Mutating a minibinder against a Rhodobacterales DUF3576 domain-containing protein

The target is a DUF3576 domain-containing protein from Rhodobacterales.

Target sequence: MRQATLSGIAATLLTGCSTGLAPPEPLPPPPSESARLPAPRPEGPQAFFPEFPERLLFAVAAAWAGPGQQIVRPDDASLRCESLPPVDAAAALILRYDGTVDDLPRLVTAVSSAPEGGGHLVRTDTYIRVPKRTGGVEVIRLGDAELDRAIRSVLVRAGGRPL

Starting binder: MSDALRSLIYAILEAAEERAEASGDDVVLKVRILMTAIQAAQNAYIEEYFEDDDDDDDRRRRRRRRR

Here is the predicted structure of the unmutated complex.
């Protein structure tokens, strides 16, 4: 049987509660305090290369050319290897982090190189990037020892000395 | 993370290490093999990680039967 008619009556009774006196305090503090904090430093695998790691950067970029993948190059020494997550995970990320279908969540493996110690230090970082409907970006770092081990293996096989 | 997911990720990555080792001295091919497996493992990790937050626990418990 239909029960929908009962809902209207109950809502009316609840609006008569005596707690509507003072302006409710504004909503709970927005999570913007947490969002103002700097993103954590990259904590993924690192490796030292005695020369500029051109072969590593080329090989990683060449590997990231499939459907739903893209490479972003913030500079000549860095790559962001981006991919679309599976559809169900993308939907969950959008719902959880106030995302949008107009700018989908992406998995990111970032690789950067900088001069150090007479050679080059390569740093990596793995995270999810969720552009928010309101204009910000949520960054969720993925911490997994097996993924880190595999990324370290990439660095080693490309000629890096792991740190 | 579930034991089954952990085993799947390990198996994916170990198989890729074996293929990369078997590919001789072609660095580009080794990196390609490993990066492909990393993406597959990341997808598996994310799918289960966020699936646990999507549905209520009843659906997950009926499927998984954990202590």
């Amino acid at each position: 049987m239909r029960q929908a008619t009962l809902s209207g009556i109950a809502a009316t009774l609840l609006t008569g509660c005596s707690t509507g006196l003072a302006p409710p305090e504004p909503l709970p503090p927005p999570p913007s305090e947490s969002a103002r904090l700097p993103a954590p430093r990259p904590e993924g695998p690192q490796a030292f290369f005695p020369e500029f790691p051109e072969r590593l950067l080329f090989a990683v970029a060449a590997a990231w050319a499939g459907p739903g993948q893209q490479i972003v190059r913030p500079d000549d020494a860095s790559l962001r290897c981006e991919s679309l997550p599976p559809v169900d995970a993308a939907a969950a990320l959008i719902l959880r982090y106030d995302g949008t279908v107009d700018d989908l969540p992406r998995l990111v493996t970032a690789v950067s190189s900088a001069p150090e110690g007479g050679g080059h230090l390569v740093r990596t970082d793995t995270y999810i990037r969720v552009p928010k409907r309101t204009g910000g970006v949520e960054v969720i770092r993925l911490g997994d020892a097996e993924l880190d081990r595999a990324i370290r293996s990439v660095l080693v096989r490309a000629g890096g000395r792991p740190l | 993370m579930s034991d089954a997911l952990r085993s799947l990720i390990y198996a994916i990555l170990e198989a890729a290490e074996e293929r990369a080792e078997a590919s001789g001295d072609d660095v580009v091919l080794k990196v390609r093999i490993l990066m492909t497996a990393i993406q597959a493992a990341q997808n598996a990790y994310i799918e289960e990680y966020f699936e646990d937050d999507d549905d209520d626990d009843d659906r997950r418990r009926r499927r998984r039967r954990r202590r």

Every structure and every effect on binding described here comes from computation, not experiment.

Round 1 tried F50L in the binder's second helix, where the phenylalanine lay against target L93, R96 and I128. The mutation was expected to lower affinity sharply relative to the starting design. Leucine kept L93 but otherwise met A89 and A92, suggesting that it could not replace the reach and broad face of an aromatic ring.

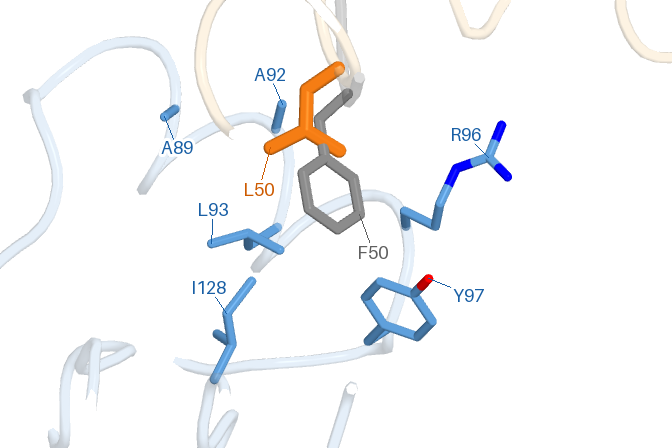
F50L near target A89, A92, L93, R96 and I128, with the old side chain gray, the new one orange and the target's residues blue. Throughout, dashed lines are the polar contacts of just the one model drawn; the text follows the consensus of the predictions, so the two can differ.

Round 2 tested K30Q, also in the second helix. The lysine rested against target R157, putting two positive charges together. In this binder, K30Q boosted predicted binding, and the variant became the best design so far. Glutamine stayed against R157 and hydrogen-bonded to it, probably turning a repulsion into an attraction.

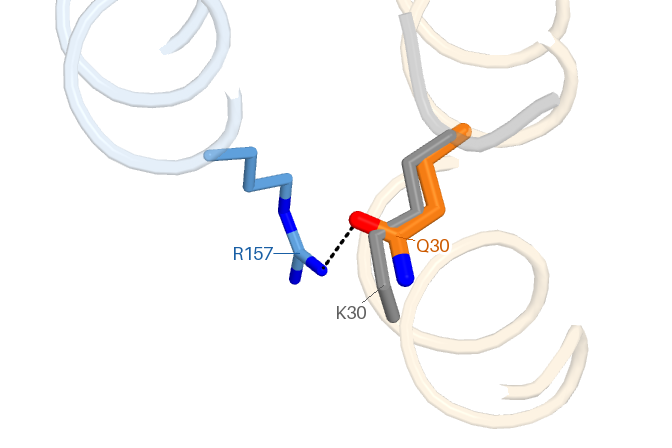
K30Q beside target R157.

Round 3 made A20L in the first helix, where alanine only grazed target R157. The variant was predicted to bind far less strongly than the best design so far. Leucine leaned on R157, but binder L13, E14 and E17 lost their respective contacts with target L147, R149 and S153. The extra bulk may have nudged the first helix out of position.

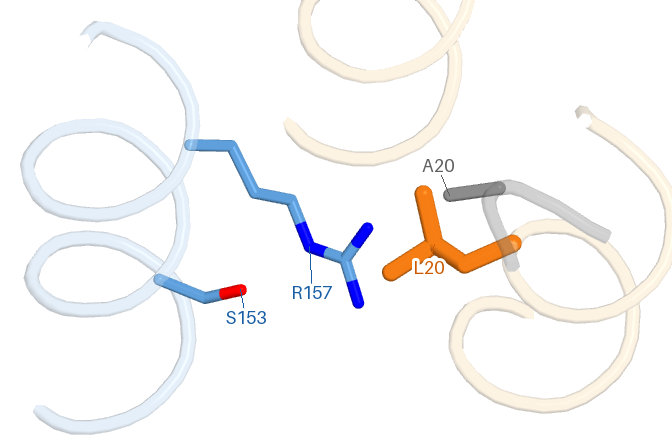
A20L with target S153 and R157.

Round 4 combined A20Q+R32Y+F50V. A20 sat at the edge of target R157, R32 in the second helix touched A63, and F50 now met L93, Y97 and I128. The set severely compromised predicted affinity. Q20 reached R157, Y32 added A62, and V50 lay against A89, A92 and L93. The first helix lost the same contacts as with A20L, so crowding at 20 and the missing ring at 50 were both plausible causes.

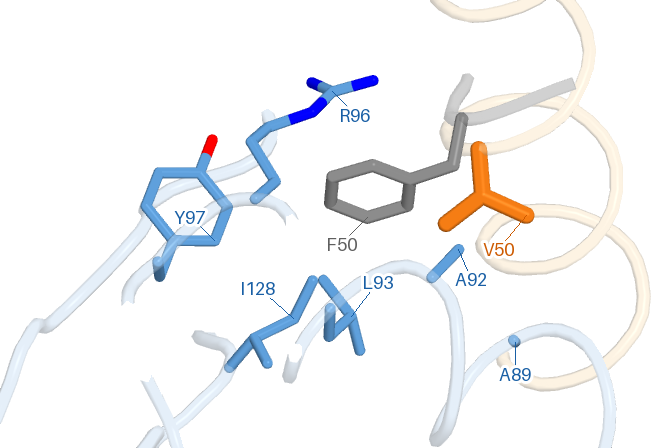
F50V with target A89, A92, L93, Y97 and I128.

Round 5 tried Q42E+Y45E+F50L along the second helix. Q42 touched target L107 and L147 and hydrogen-bonded to T109, Y45 covered L142 and D144, and F50 met L93, Y97 and I128. The computed verdict was a large impairment. E42 retained only L107, E45 brought a negative charge close to D144, and L50 gained a backbone hydrogen bond to R96. Acids seemed ill suited to this largely nonpolar patch, though F50L had been costly by itself.

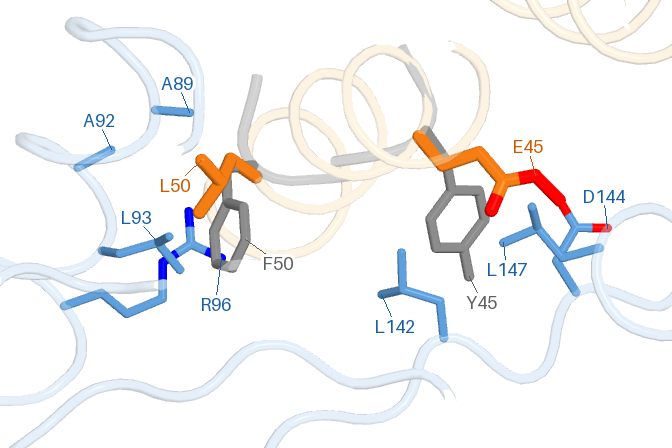
F50L and Y45E with target A89, A92, L93, R96, L142 and D144.

Round 6 tested Q30N+D53E+D54E. Q30 hydrogen-bonded to target R157, while in the loop after the second helix D53 formed a salt bridge with R96 and D54 brushed A92. These mutations were expected to leave affinity about intact, and the best design so far stayed. N30 touched R157 without the hydrogen bond, E53 kept the salt bridge, and E54 found no steady partner. Perhaps removing the lysine's charge had mattered more than adding that hydrogen bond.

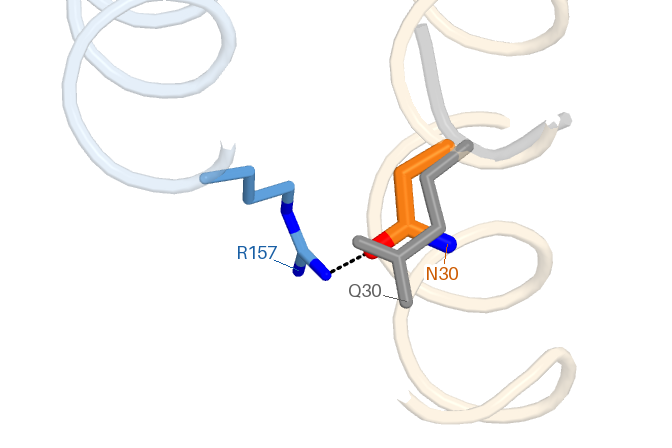
Q30N beside target R157.

Round 7 made Y10K in the first helix, where tyrosine rested on target E146. In the model this hardly altered binding, so it was not kept. Lysine also touched E146, but without forming a salt bridge, and binder E14 lost its bridge to R149. Position 10 apparently did not need a ring.

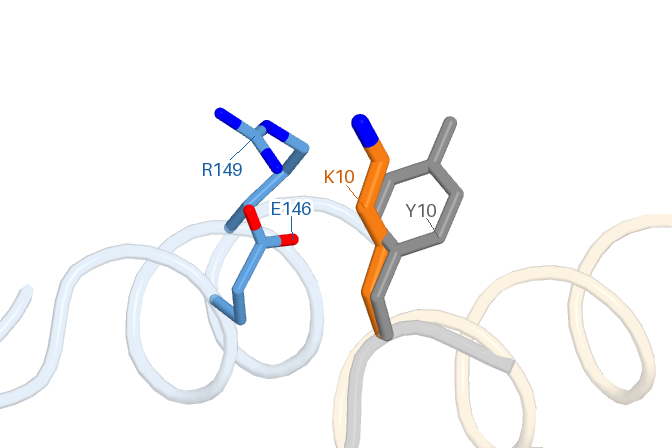
Y10K with target E146 and R149.

Round 8 tried N43E, at a second-helix position touching P86 in a target loop. The variant was predicted to bind about as strongly as the best design so far and was set aside. Glutamate left P86 and only skimmed L107, while binder E47 also lost P86 and F50 lost Y97 and I128. Those particular contacts seemed dispensable.

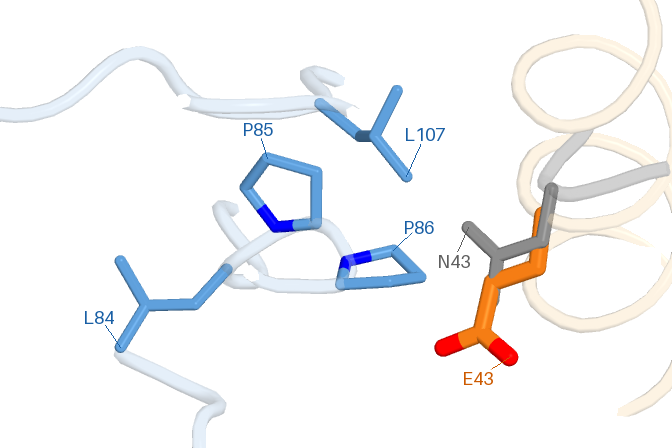
N43E with target L84, P85, P86 and L107.

Round 9 tested E17N. This first-helix glutamate hydrogen-bonded to target S153 and formed a salt bridge with R157. The mutation compromised predicted affinity. Asparagine managed a hydrogen bond to R157, but being shorter and neutral, it gave up both original interactions, which was the likely cost. Farther away, binder D53 also lost its bridge to R96.

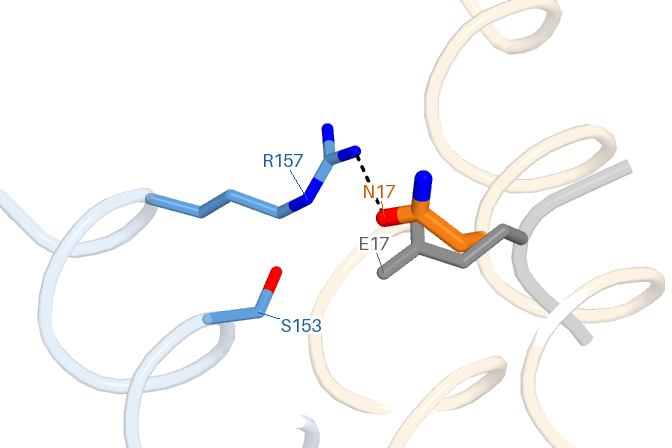
E17N with target S153 and R157, the old binder laid onto the new pose.

Round 10 combined L34I+F50Y+D54Q. L34 in the second helix lay on target S153 and V154, F50 met L93, Y97 and I128, and D54 was just within reach of A92. The computed verdict was essentially no change, and none was carried forward. I34 touched A150, V154 and R157, Y50 touched only A92, and Q54 had no stable contact. Keeping a hydrophobe at 34 and a ring at 50 may have sufficed, although the contacts did not explain why tyrosine was tolerated.

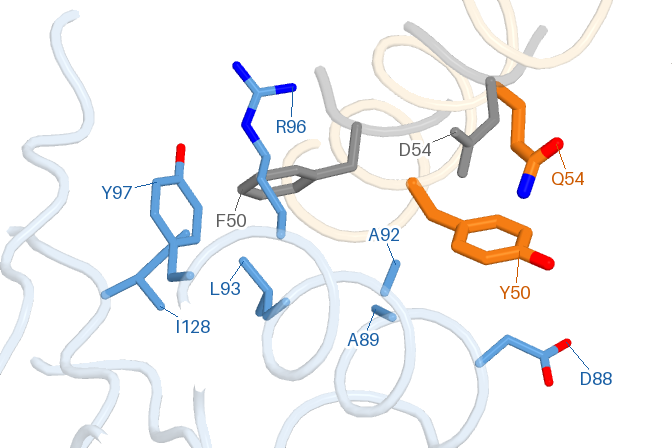
F50Y and D54Q with target D88, A89, A92, L93, Y97 and I128.

Round 11 tried Q39N+Q42M+Y45W, all in the second helix. Q39 touched target W64 and hydrogen-bonded to Q69, Q42 sat by L107 and L147 with its hydrogen bond to T109, and Y45 covered L142 and D144. Together they were expected to raise affinity, giving a new best design so far that also retained K30Q.

N39 stayed on W64 and moved its hydrogen bond to S83. M42 spread across L107, V108, T126, L142 and L147, and W45 added I128. Binder Y49 also gained a hydrogen bond to target Y97 and contact with I140. A flexible methionine and a larger ring probably filled this nonpolar surface better, but no mutation was tested alone, so the credit belonged to the set.

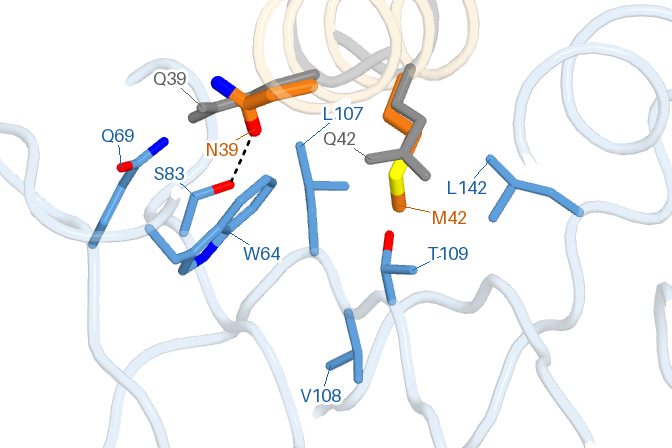
Q42M and Q39N with target W64, Q69, S83, L107, V108, T109 and L142.

Round 12 made L34R, replacing the leucine that lay against S153 and V154 on a target helix. In this binder, the mutation reduced predicted binding. Arginine kept those neighbors but placed its charge beside target R157, and binder E17 and E21 both lost their salt bridges to that residue. Repulsion may have displaced R157 from its acidic partners.

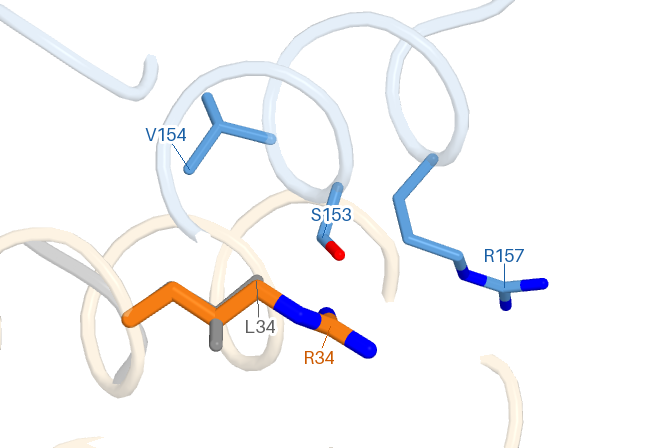
L34R with target S153, V154 and R157.

Round 13 tested Q30E+I38L+F50N in the second helix. Q30 hydrogen-bonded to target R157, I38 touched A150 and I151, and F50 by now lay on A89, A92 and L93. This variant was modelled as binding less strongly than the best design so far. E30 formed a salt bridge with R157, L38 traded A150 for T109 and L147, and N50 hydrogen-bonded to the A89 backbone but lost L93. Removing the ring again was a likely cause, though I38L or Q30E could have contributed.

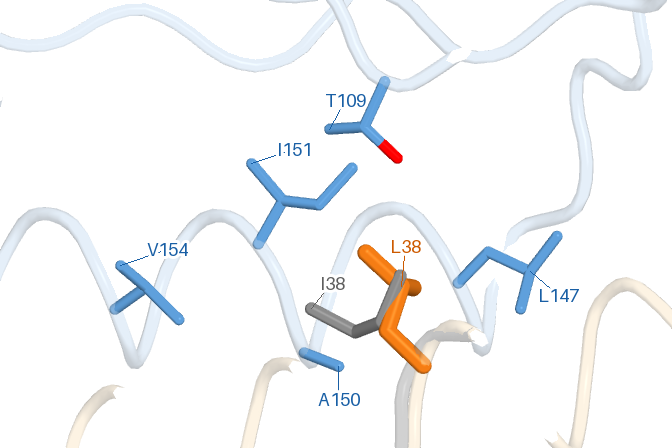
I38L with target T109, L147, A150 and I151.

Round 14 combined E21K+L34M+D53K. First-helix E21 formed a salt bridge with target R157, L34 touched S153 and V154, and D53 now only brushed R96. The mutations largely spared predicted affinity but were not adopted. K21 made little contact with R157, M34 met A150 and V154, and K53 sat against R96 despite their like charges. This suggested that the acids at 21 and 53 were not essential and that methionine could serve at 34.

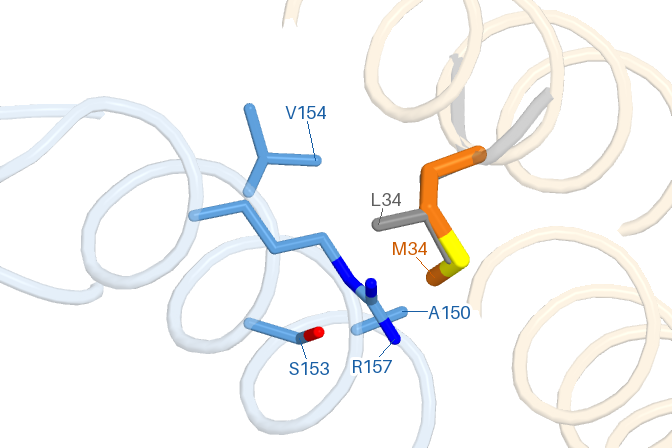
L34M with target A150, S153, V154 and R157.

Round 15 tried L34D, again at the leucine covering target S153 and V154. The computed verdict was severe impairment. The variant could not be placed reliably on the target, leaving no new contacts to interpret. A short, charged side chain against nonpolar V154 would plausibly be hard to bury, even with positive R157 nearby.

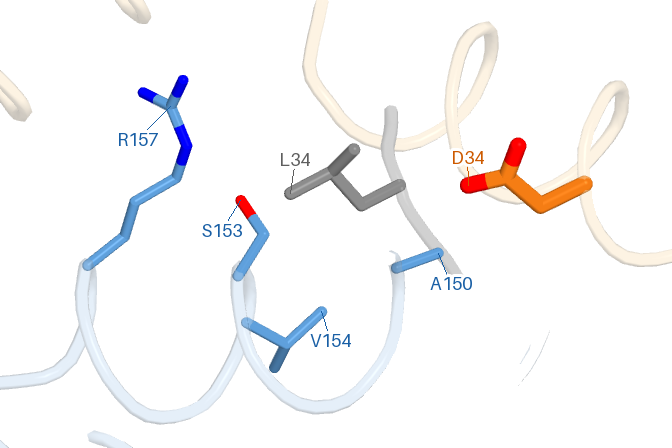
L34D with target A150, S153, V154 and R157, the variant laid onto the earlier design's pose.

Round 16 tested E17P+E21S+V31T. E17 engaged target S153 and R157, E21 also paired with R157, and second-helix V31 nestled among A59, V60 and V154. The combination was expected to lower affinity greatly, and it yielded no trustworthy binding arrangement. Proline could have disrupted the first helix, both acids facing R157 were gone, and threonine brought a hydroxyl to a nonpolar spot. Their effects could not be separated.

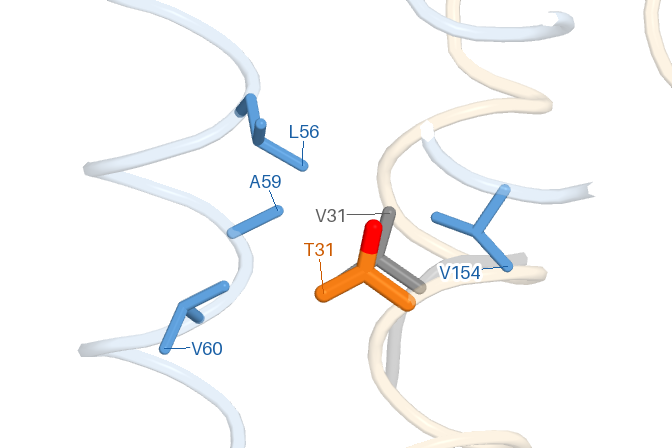
V31T with target L56, A59, V60 and V154.

Round 17 made I9Q+M35E+M42R. First-helix I9 grazed target D144 and E146, second-helix M35 lay on V60, A63 and W64, and M42 filled the patch around L107, L142 and L147. These changes drastically reduced predicted binding, and the model did not settle on a dependable complex. Putting charges at two hydrophobic contact sites was the likeliest explanation, although I9Q might also have disturbed the binder's fold.

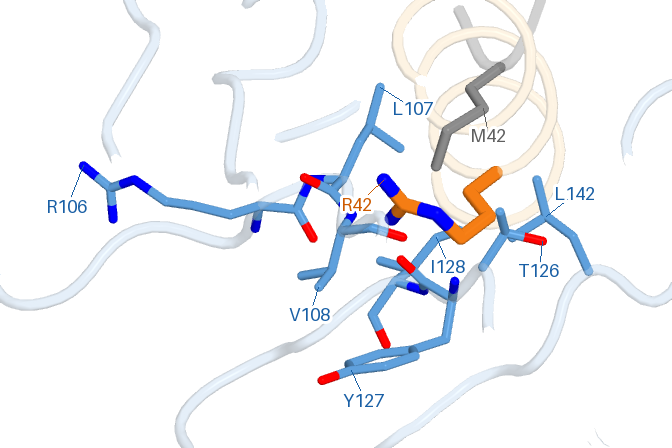
M42R with target L107, V108, T126, I128 and L142, the variant laid onto the earlier design's pose.

Round 18 tried L13F+A20G+L34F. First-helix L13 touched target E146, L147 and A150, A20 just reached R157, and L34 lay on S153 and V154. The variant was predicted to bind far less strongly than the best design so far, with its position on the target uncertain. The rings may have been too bulky against this target helix, and glycine may have loosened the binder's first helix.

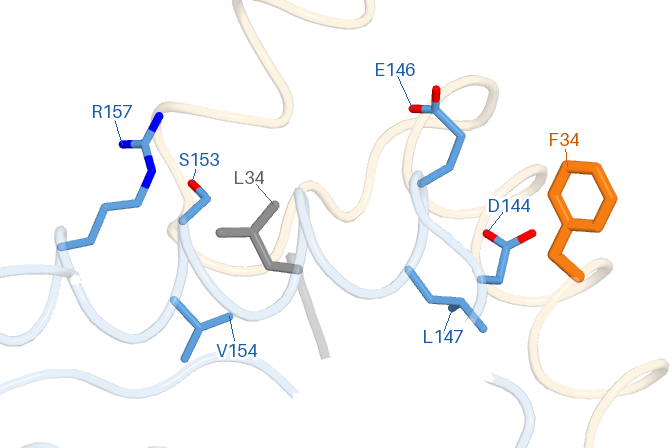
L34F with target S153, V154 and R157, the variant laid onto the earlier design's pose.

The best design overall was the one from round 11, carrying K30Q+Q39N+Q42M+Y45W. It was predicted to bind better than the starting design, with a confidently modelled interface.

Final binder: MSDALRSLIYAILEAAEERAEASGDDVVLQVRILMTAINAAMNAWIEEYFEDDDDDDDRRRRRRRRR

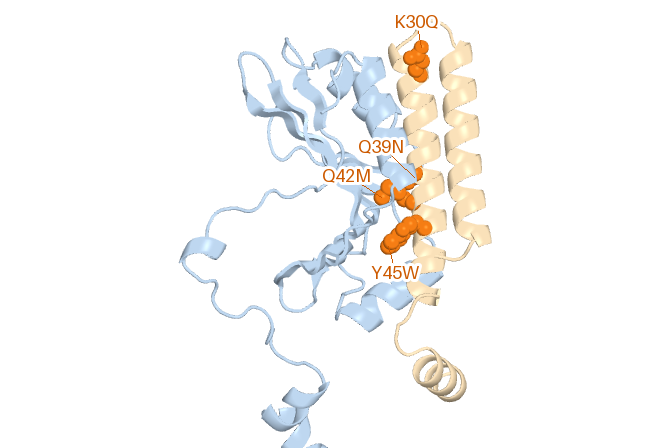
The whole final complex, with the target pale blue, the binder pale orange and the side chains that differ from the start as orange spheres.

Overall, the predictions favored a mostly hydrophobic face on the binder's second helix. V31 and M35 covered the region around target A59, V60 and W64, while L34 and I38 lay along the helix bearing A150, I151 and V154. Position 34 accepted leucine and, in combinations, isoleucine or methionine. M42 and W45, favored as a set with N39, covered the patch around target L107, I128 and L142, followed by I46 and Y49. Position 50, near target A92 and L93, did best with an aromatic ring.

Around target R157, the predictions favored glutamate at binder position 17, a neutral amide at 30 and a small alanine at 20. Positions 10, 21, 43, 53 and 54 looked more forgiving. The changes to avoid were lysine at 30, either charge at 34, extra bulk at 20 and loss of the ring at 50. On evidence from combinations only, the predictions also argued against charges at 35, 42 and 45, proline or glycine within the first helix, and phenylalanine at 13 or 34.